Fitting a minibinder to a thioredoxin family protein

An isoleucine sits on a helix of the target, a thioredoxin family protein from Alicyclobacillus herbarius, with a lysine about a turn to one side and a glutamate a turn to the other. An 80-residue minibinder faces this site with two helices and nearby loops.

Target sequence: MIRDVDEATLNFLLGSAGEGVVLFLHTPLCGTCQLERKMVNIACEALPNKPTVYGCNLNLIPHLAQAWQVTSVPCLLFWSHGKPEDRVYAFHSVMWVVENLHRWLLGSELTFSTTEK

Starting binder: MEFERPLEEMEEFLEQFNDEDDIKLLKEFAEFYIEYPKRLFKKVKESGGSEEKLKYYAEMIENFAKVAAKILEKIREIES

Predicted complex (target, then binder):
């Protein structure tokens, strides 16, 4: 599920994140963000570890939006190793979102059971 | 590797979907539960996986089908 957080909580998460964190960047006036939010909620529910994605109102963090060069909302952004490692702006399907979250958070394609090294 | 969620939690999760515009997403959600464990079973079979591992994914197919049925019930509630 998406968990909406304020800037203080976001900064704590980014400062303490080891393996990485996924952000859902939105604004209140974004007409399509509600649909994509539901897509992300479904994708999190479908994954084996049911990861949390952190929802961030971009209007409340304009300096981070600028620093990260976020050009549009909704944006699904993978933060790892102290920086934005990847991002997507197109939400093609629920399966597309599942595959991106799996690749980012579990490090493999949609096979979940791999023991690859 | 547990993909199973209690059906009660799934019902609660599904409460956020109540609009005809949600039906497409719910169909994709159900399709995931139907097709994903079949993909896993096929990949394990093609890679020569153990009989025990194949049995695990066969059971996942059955369990995920129950979740898919709950999602399909939600779609019919919206359509009614």
């Amino acid at each position: 599920m998406i968990r909406d957080v304020d800037e203080a909580t976001l900064n704590f998460l980014l400062g303490s994140a080891g393996e990485g964190v996924v952000l859902f960047l939105h604004t209140p006036l974004c007409g399509t963000c509600q649909l994509e939010r539901k897509m992300v909620n479904i994708a999190c529910e479908a994954l084996p570890n049911k990861p949390t994605v952190y929802g961030c109102n971009l209007n409340l963090i304009p300096h981070l939006a600028q620093a990260w060069q976020v050009t549009s909302v909704p944006c699904l952004l993978f933060w790892s190793h102290g920086k934005p490692e990847d991002r997507v702006y197109a939400f093609h399907s629920v399966m597309w979102v599942v595959e991106n979250l799996h690749r980012w958070l579990l490090g493999s394609e949609l096979t979940f059971s791999t023991t690859e090294k | 590797m547990e993909f199973e969620r209690p059906l009660e939690e799934m019902e609660e999760f599904l409460e956020q979907f109540n609009d005809e515009d949600d039906i497409k997403l719910l169909k994709e959600f159900a399709e995931f539960y139907i097709e994903y464990p079949k993909r896993l079973f096929k990949k394990v079979k093609e890679s020569g996986g153990s009989e025990e591992k194949l049995k695990y994914y066969a059971e996942m197919i059955e369990n995920f089908a129950k979740v898919a049925a709950k999602i399909l019930e939600k779609i019919r509630e919206i359509e009614s």

All structures and binding effects here are computed estimates, untested by experiment. Each candidate makes replacements in the running best, initially the starting binder, and only improvements carry forward. Spelled-out residues belong to the binder, while three-letter names, such as Ile42 for that isoleucine, belong to the target.

Methionine 10, in the first helix, grazes Glu45. Does changing it to arginine raise, lower or preserve binding?

Result: Predicted binding is preserved. Arginine forms a salt bridge with Glu45, without evident net benefit. Elsewhere, tyrosine 36 gains contact with Met95 and phenylalanine 29 loses Ala46.

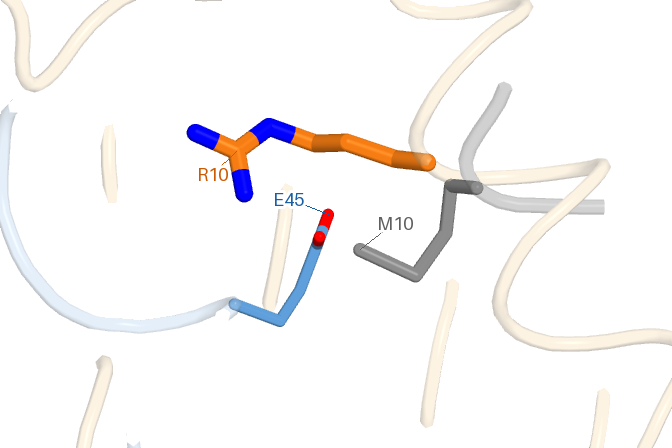
Methionine 10 to arginine beside Glu45, with the old side chain gray, the new one orange and target residues blue. Throughout, dashed lines are the polar contacts of just the one model drawn; the text counts only contacts that most of the models share.

In the second helix, phenylalanine 32 rests on Ala46 and Met95, and tyrosine 36 on Leu110 and Phe112. Does changing phenylalanine 32 to glutamine and tyrosine 36 to histidine damage the interface?

Result: Yes, predicted binding suffers. The binder sits differently, with glutamine hydrogen-bonding to Ser93 and histidine against Met95. Losing nonpolar coverage probably hurts, though neither replacement can be singled out.

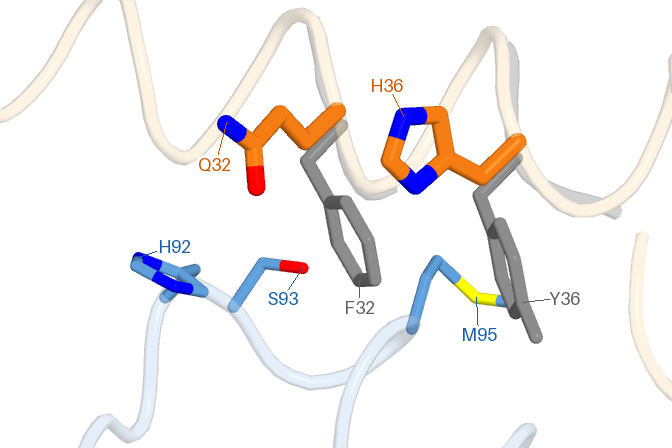
Phenylalanine 32 to glutamine and tyrosine 36 to histidine near His92, Ser93 and Met95, with the old binder overlaid on the new pose.

Glutamate 35, in the second helix, has no lasting target contact. What is your verdict on glutamate 35 to arginine: tighter, looser or the same?

Result: About the same, as modeled. Arginine finds no partner either, which may explain why the charge reversal is tolerated. Leucine 25 picks up Ile42.

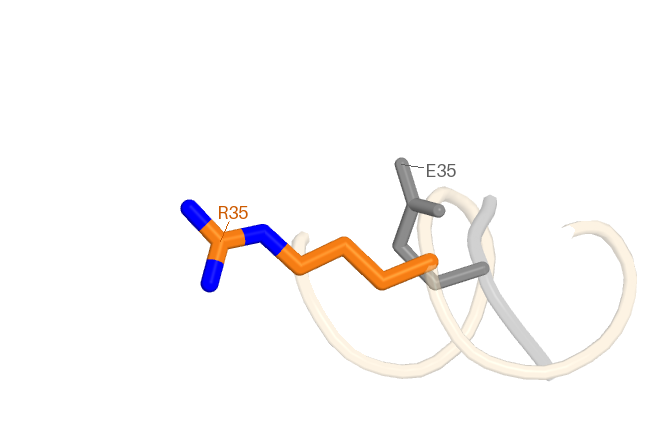
Glutamate 35 to arginine, with no target residue close enough to draw.

Phenylalanine 13, in the first helix, nestles among Met1, Asn41, Ile42 and Glu45. Does phenylalanine 13 to serine raise, lower or preserve binding?

Result: It sharply lowers predicted binding, and the binder cannot be placed reliably. Small, polar serine probably leaves bare the surface that the ring covers.

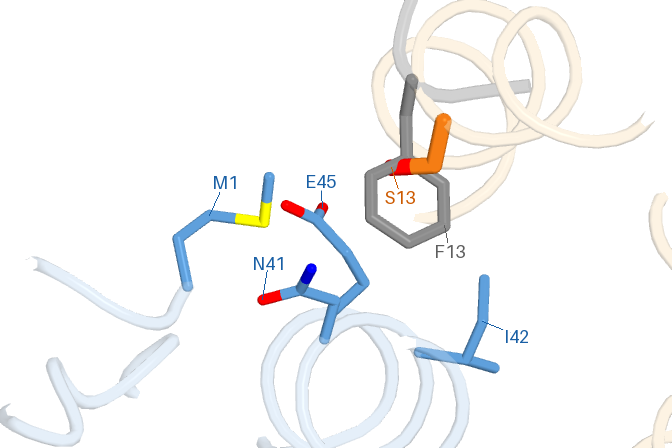
Phenylalanine 13 to serine among Met1, Asn41, Ile42 and Glu45.

Would changing that same ring, phenylalanine 13, to aspartate damage the interface?

Result: Yes, modeled binding suffers greatly, and no dependable arrangement emerges. Aspartate presumably gives up the ring's packing while bringing negative charge near Glu45.

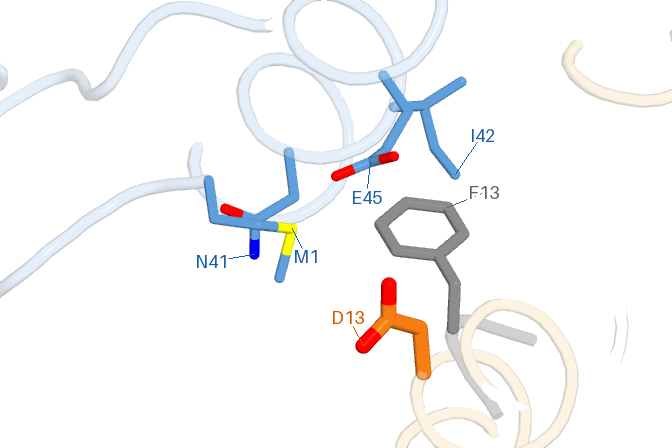
Phenylalanine 13 to aspartate among Met1, Asn41, Ile42 and Glu45.

Along the second helix, leucine 25 touches Leu35, Lys38 and Met39, and leucine 40 touches Thr111. Is binding tighter, looser or the same after changing leucine 25 to valine and leucine 40 to methionine?

Result: Looser, by prediction. Valine meets only Ile42, and methionine just brushes Leu110. Valine may be too short to span its patch, but either replacement could contribute.

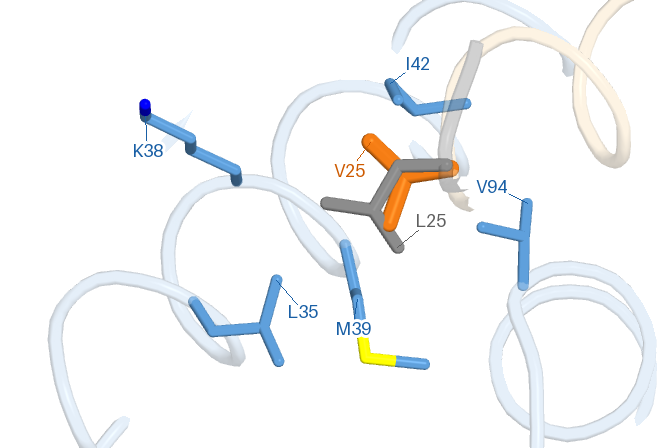
Leucine 25 to valine near Leu35, Lys38, Met39, Ile42 and Val94.

Return to the ring lying against Met1, Asn41, Ile42 and Glu45. Does phenylalanine 13 to glutamate raise, lower or preserve binding?

Result: It greatly lowers expected binding, leaving the binder's position uncertain. Although longer than aspartate, glutamate offers no flat nonpolar face and may likewise repel Glu45.

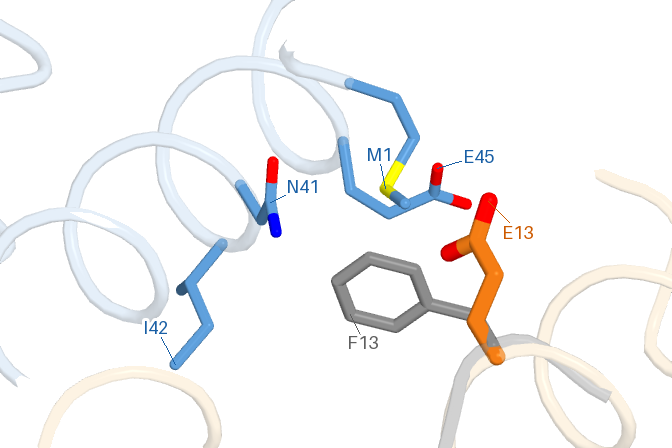
Phenylalanine 13 to glutamate, overlaid on the earlier pose, with Met1, Asn41, Ile42 and Glu45.

Methionine 1, at the binder's tip, has no steady partner, while leucine 40 meets Thr111. Does changing methionine 1 to isoleucine and leucine 40 to histidine damage the interface?

Result: No, predicted binding holds. Neither new side chain keeps a target contact, and leucine 25 gains Ile42. The contact at binder position 40 seems dispensable.

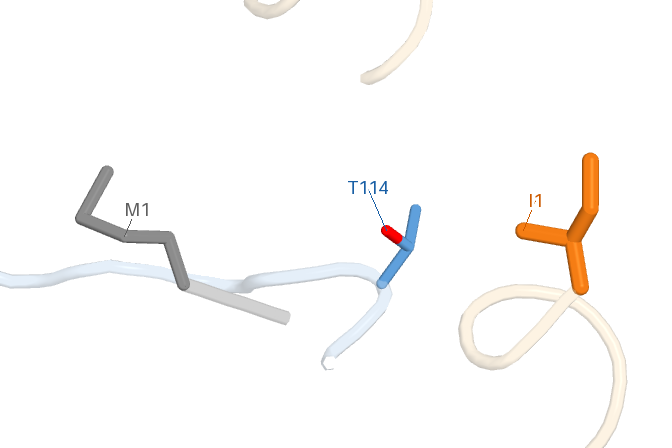
Methionine 1 to isoleucine near Thr114, with the old binder overlaid on the new pose.

Glutamine 16, in the first helix, hydrogen-bonds to Asn41, and tyrosine 36 covers Leu110 and Phe112. What is your verdict on glutamine 16 to glutamate with tyrosine 36 to alanine?

Result: Looser, as computed. Glutamate merely skims Met1 and Asn41, and alanine retains only Phe112. The missing hydrogen bond, the missing ring or both could be responsible.

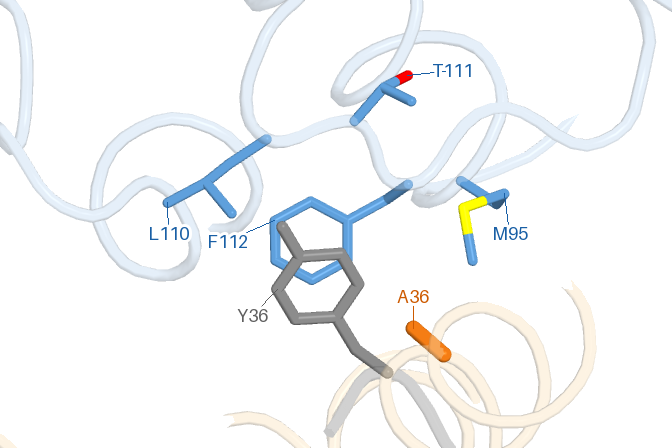
Tyrosine 36 to alanine near Met95, Leu110, Thr111 and Phe112.

Leucine 25 lies against Leu35, Lys38 and Met39. Does leucine 25 to isoleucine raise, lower or preserve binding?

Result: It raises predicted binding, and this candidate becomes the running best. Isoleucine keeps those partners and adds Ile42 and Val94, although phenylalanine 29 loses Ala46. Branching nearer the backbone, with more reach than valine, apparently suits this largely nonpolar patch.

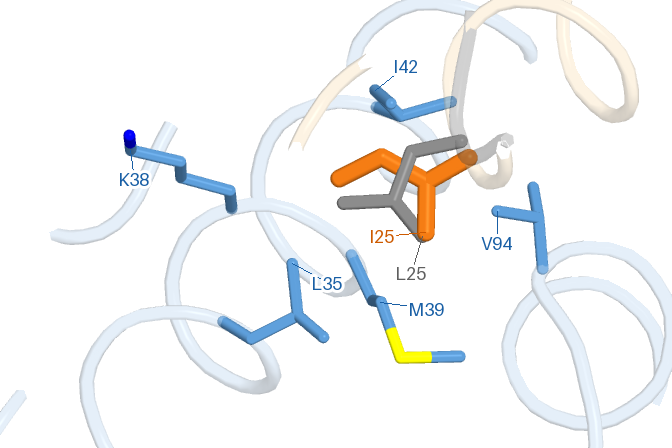
Leucine 25 to isoleucine near Leu35, Lys38, Met39, Ile42 and Val94.

Isoleucine 25 now spans Leu35, Lys38, Met39, Ile42 and Val94. Would changing it to aspartate damage the interface?

Result: Yes, modeled binding suffers. Aspartate keeps only Val94, probably because a short, charged group fits poorly against hydrocarbon. Arginine 39 gains packing with Phe112 and a hydrogen bond to its backbone, without making up the loss.

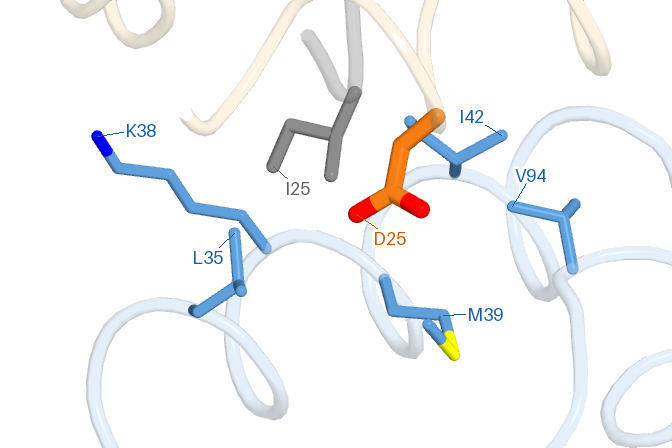
Isoleucine 25 to aspartate near Leu35, Lys38, Met39, Ile42 and Val94.

Methionine 10 grazes Glu45, while glutamate 28, in the second helix, lies against Ser93 and Val94 and hydrogen-bonds to the Val94 backbone. Is binding tighter, looser or the same after changing methionine 10 to glutamate and glutamate 28 to proline?

Result: Far looser, by prediction, with no trustworthy placement. Proline cannot make that hydrogen bond and may distort the helix, while the new glutamate may repel Glu45.

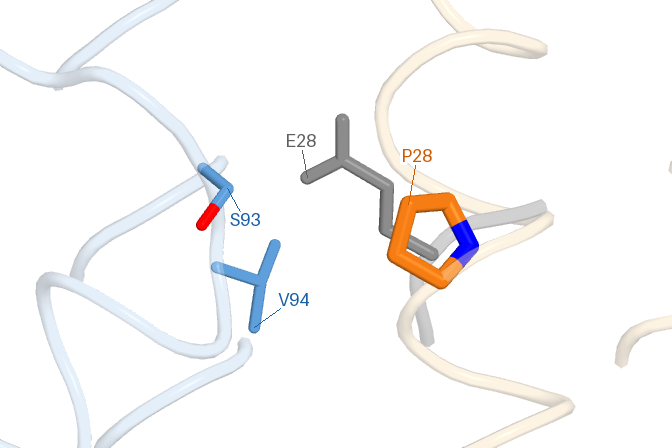
Glutamate 28 to proline beside Ser93 and Val94.

Isoleucine 25 covers the patch from Leu35 across to Val94, whose backbone glutamate 28 holds. Does changing isoleucine 25 to leucine and glutamate 28 to leucine raise, lower or preserve binding?

Result: It lowers computed binding steeply. Leucine 25 keeps Lys38, Met39 and Ile42, while leucine 28 only brushes Met39 and Val94. The binder shifts, losing its hold on Asn41, as glutamate 9 displaces arginine 5 as the partner of Lys50 and phenylalanine 32 reaches Val94 and Val98. The lost backbone hydrogen bond plausibly adds to the cost of giving up isoleucine.

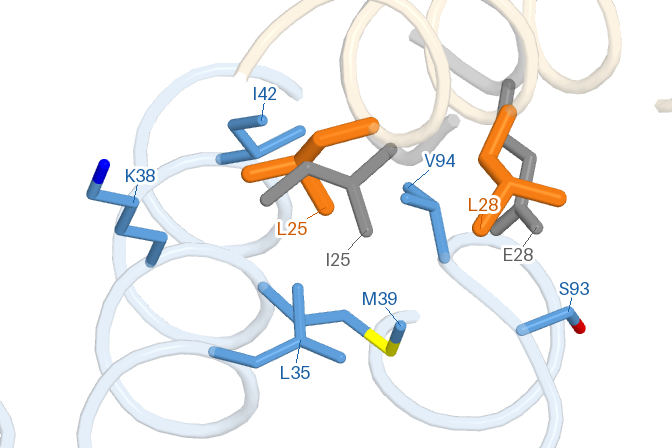
Isoleucine 25 to leucine and glutamate 28 to leucine near Leu35, Lys38, Met39, Ile42, Ser93 and Val94.

Phenylalanine 13 still contacts Met1, Asn41, Ile42 and Glu45. Does phenylalanine 13 to tryptophan damage the interface?

Result: Yes, predicted binding suffers badly, and the complex has no reliable geometry. Tryptophan is aromatic but bulkier, so the site seems to select for size and shape as well as nonpolar character.

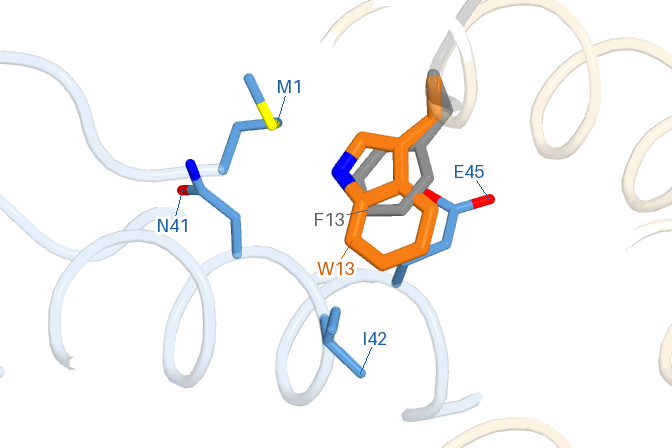
Phenylalanine 13 to tryptophan, overlaid on the earlier pose, with Met1, Asn41, Ile42 and Glu45.

Phenylalanine 29, in the second helix, leans on Ile42 and Glu45. What is your verdict on phenylalanine 29 to tyrosine?

Result: Looser, as modeled. Tyrosine keeps Ile42 but loses Glu45. Its added hydroxyl may be hard to accommodate, nudging the ring aside.

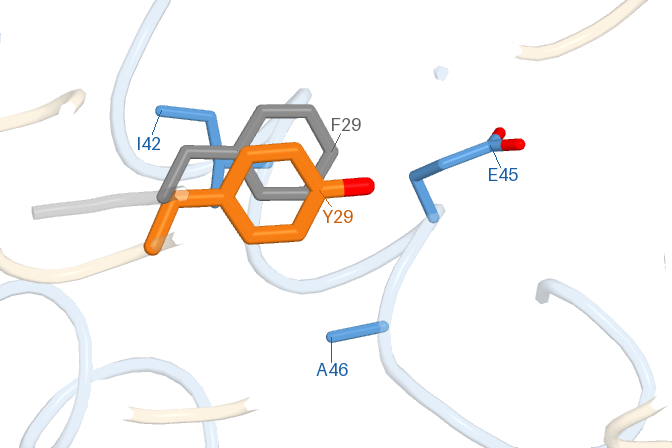
Phenylalanine 29 to tyrosine near Ile42, Glu45 and Ala46.

Glutamine 16 hydrogen-bonds to Asn41, and isoleucine 25 fills the patch that includes Ile42 and Val94. Does changing glutamine 16 to leucine and isoleucine 25 to leucine raise, lower or preserve binding?

Result: It lowers expected binding. Leucine 16 scarcely reaches Met1, and leucine 25 retreats to Leu35, Lys38 and Met39. The binder shifts, with glutamate 9 pairing with Lys50 and phenylalanine 29 regaining Ala46. The lost hydrogen bond and the narrower packing may both matter.

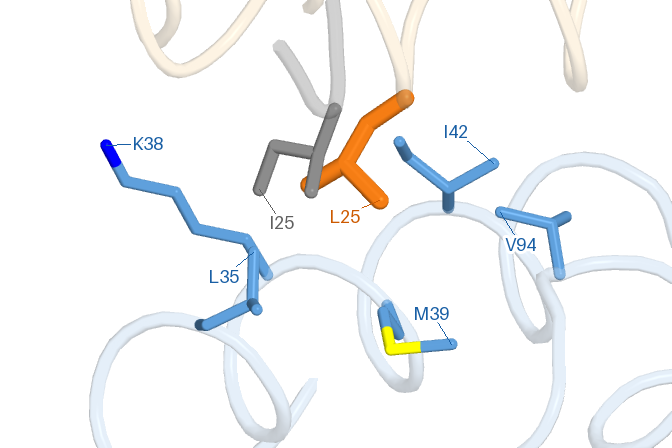
Isoleucine 25 to leucine near Leu35, Lys38, Met39, Ile42 and Val94.

In the second helix of the running best, tyrosine 33 skims Glu45 and Ala46, and arginine 39 has no steady partner. Does changing tyrosine 33 to leucine and arginine 39 to valine damage the interface?

Result: No, predicted binding benefits, and both replacements join the running best. Leucine makes no lasting target contact, while valine settles against Phe112. That nonpolar contact is a plausible reason, but neither replacement is tested alone.

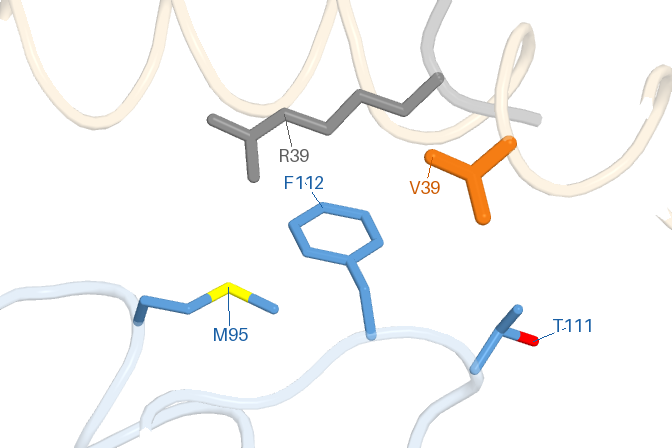
Arginine 39 to valine near Met95, Thr111 and Phe112.

Methionine 10 now rests on Glu45, and glutamate 35 remains without a target partner. Is binding tighter, looser or the same after changing methionine 10 to arginine and glutamate 35 to arginine?

Result: Far looser, by prediction, with the binder's placement unresolved. Each replacement is roughly neutral alone in the starting binder, and the contacts do not explain why the pair costs so much here.

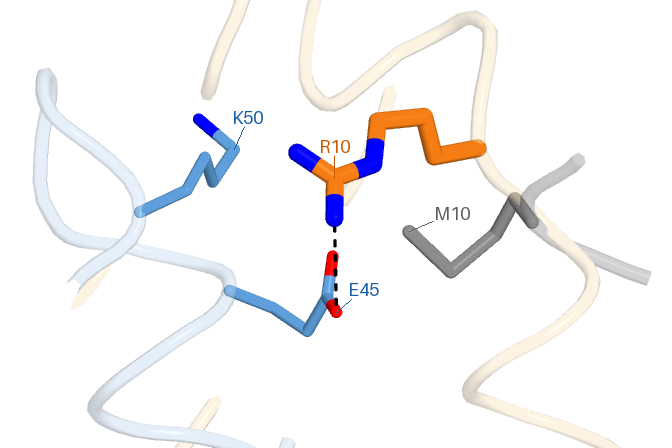
Methionine 10 to arginine near Glu45 and Lys50.

Glutamate 2, in the opening loop, brushes Lys50, while glutamate 35 stays free of the target. Does changing glutamate 2 to aspartate and glutamate 35 to arginine damage the interface?

Result: No, modeled binding holds, and the running best stands. Neither new residue engages the target steadily, suggesting that both positions are peripheral.

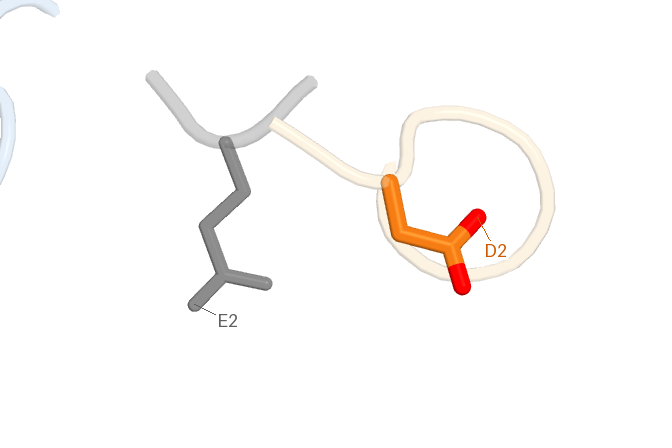
Glutamate 2 to aspartate, with the old binder overlaid on the new pose and no target residue close enough to draw.

The overall best carries leucine 25 to isoleucine, tyrosine 33 to leucine and arginine 39 to valine. It is predicted to bind far better than the start, with a confidently modeled interface.

Final binder: MEFERPLEEMEEFLEQFNDEDDIKILKEFAEFLIEYPKVLFKKVKESGGSEEKLKYYAEMIENFAKVAAKILEKIREIES

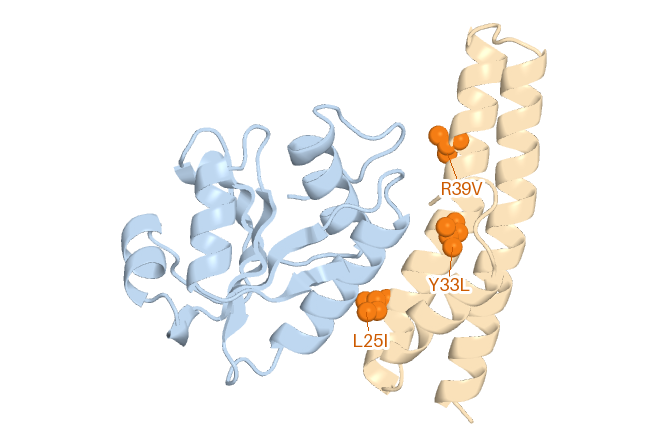
The final complex, with the target pale blue, the binder pale orange and side chains that differ from the start as orange spheres.

The predictions favor closely fitted nonpolar side chains around the target's Ile42: phenylalanine at binder positions 13 and 29, and isoleucine at 25. Phenylalanine 17 joins them but is never varied. A second patch, around Met95, Leu110 and Phe112, appears to suit aromatic rings at binder positions 32 and 36 and valine at 39, though that evidence comes from paired replacements.

Around this packing, the favored design keeps hydrogen bonds from glutamine 16 to Asn41 and from glutamate 28 to the Val94 backbone, also probed only in pairs. Its salt bridges, from arginine 5 to Glu45 and from aspartates 19 and 22 to Lys38, match the target's charges, but those binder residues are never replaced.

The predictions argue against small polar, acidic or oversized side chains at binder position 13, aspartate at 25 and an added hydroxyl at 29. They also counsel keeping a hydrogen-bond acceptor at 28, and rechecking individually neutral replacements whenever they are combined or moved into a changed binder.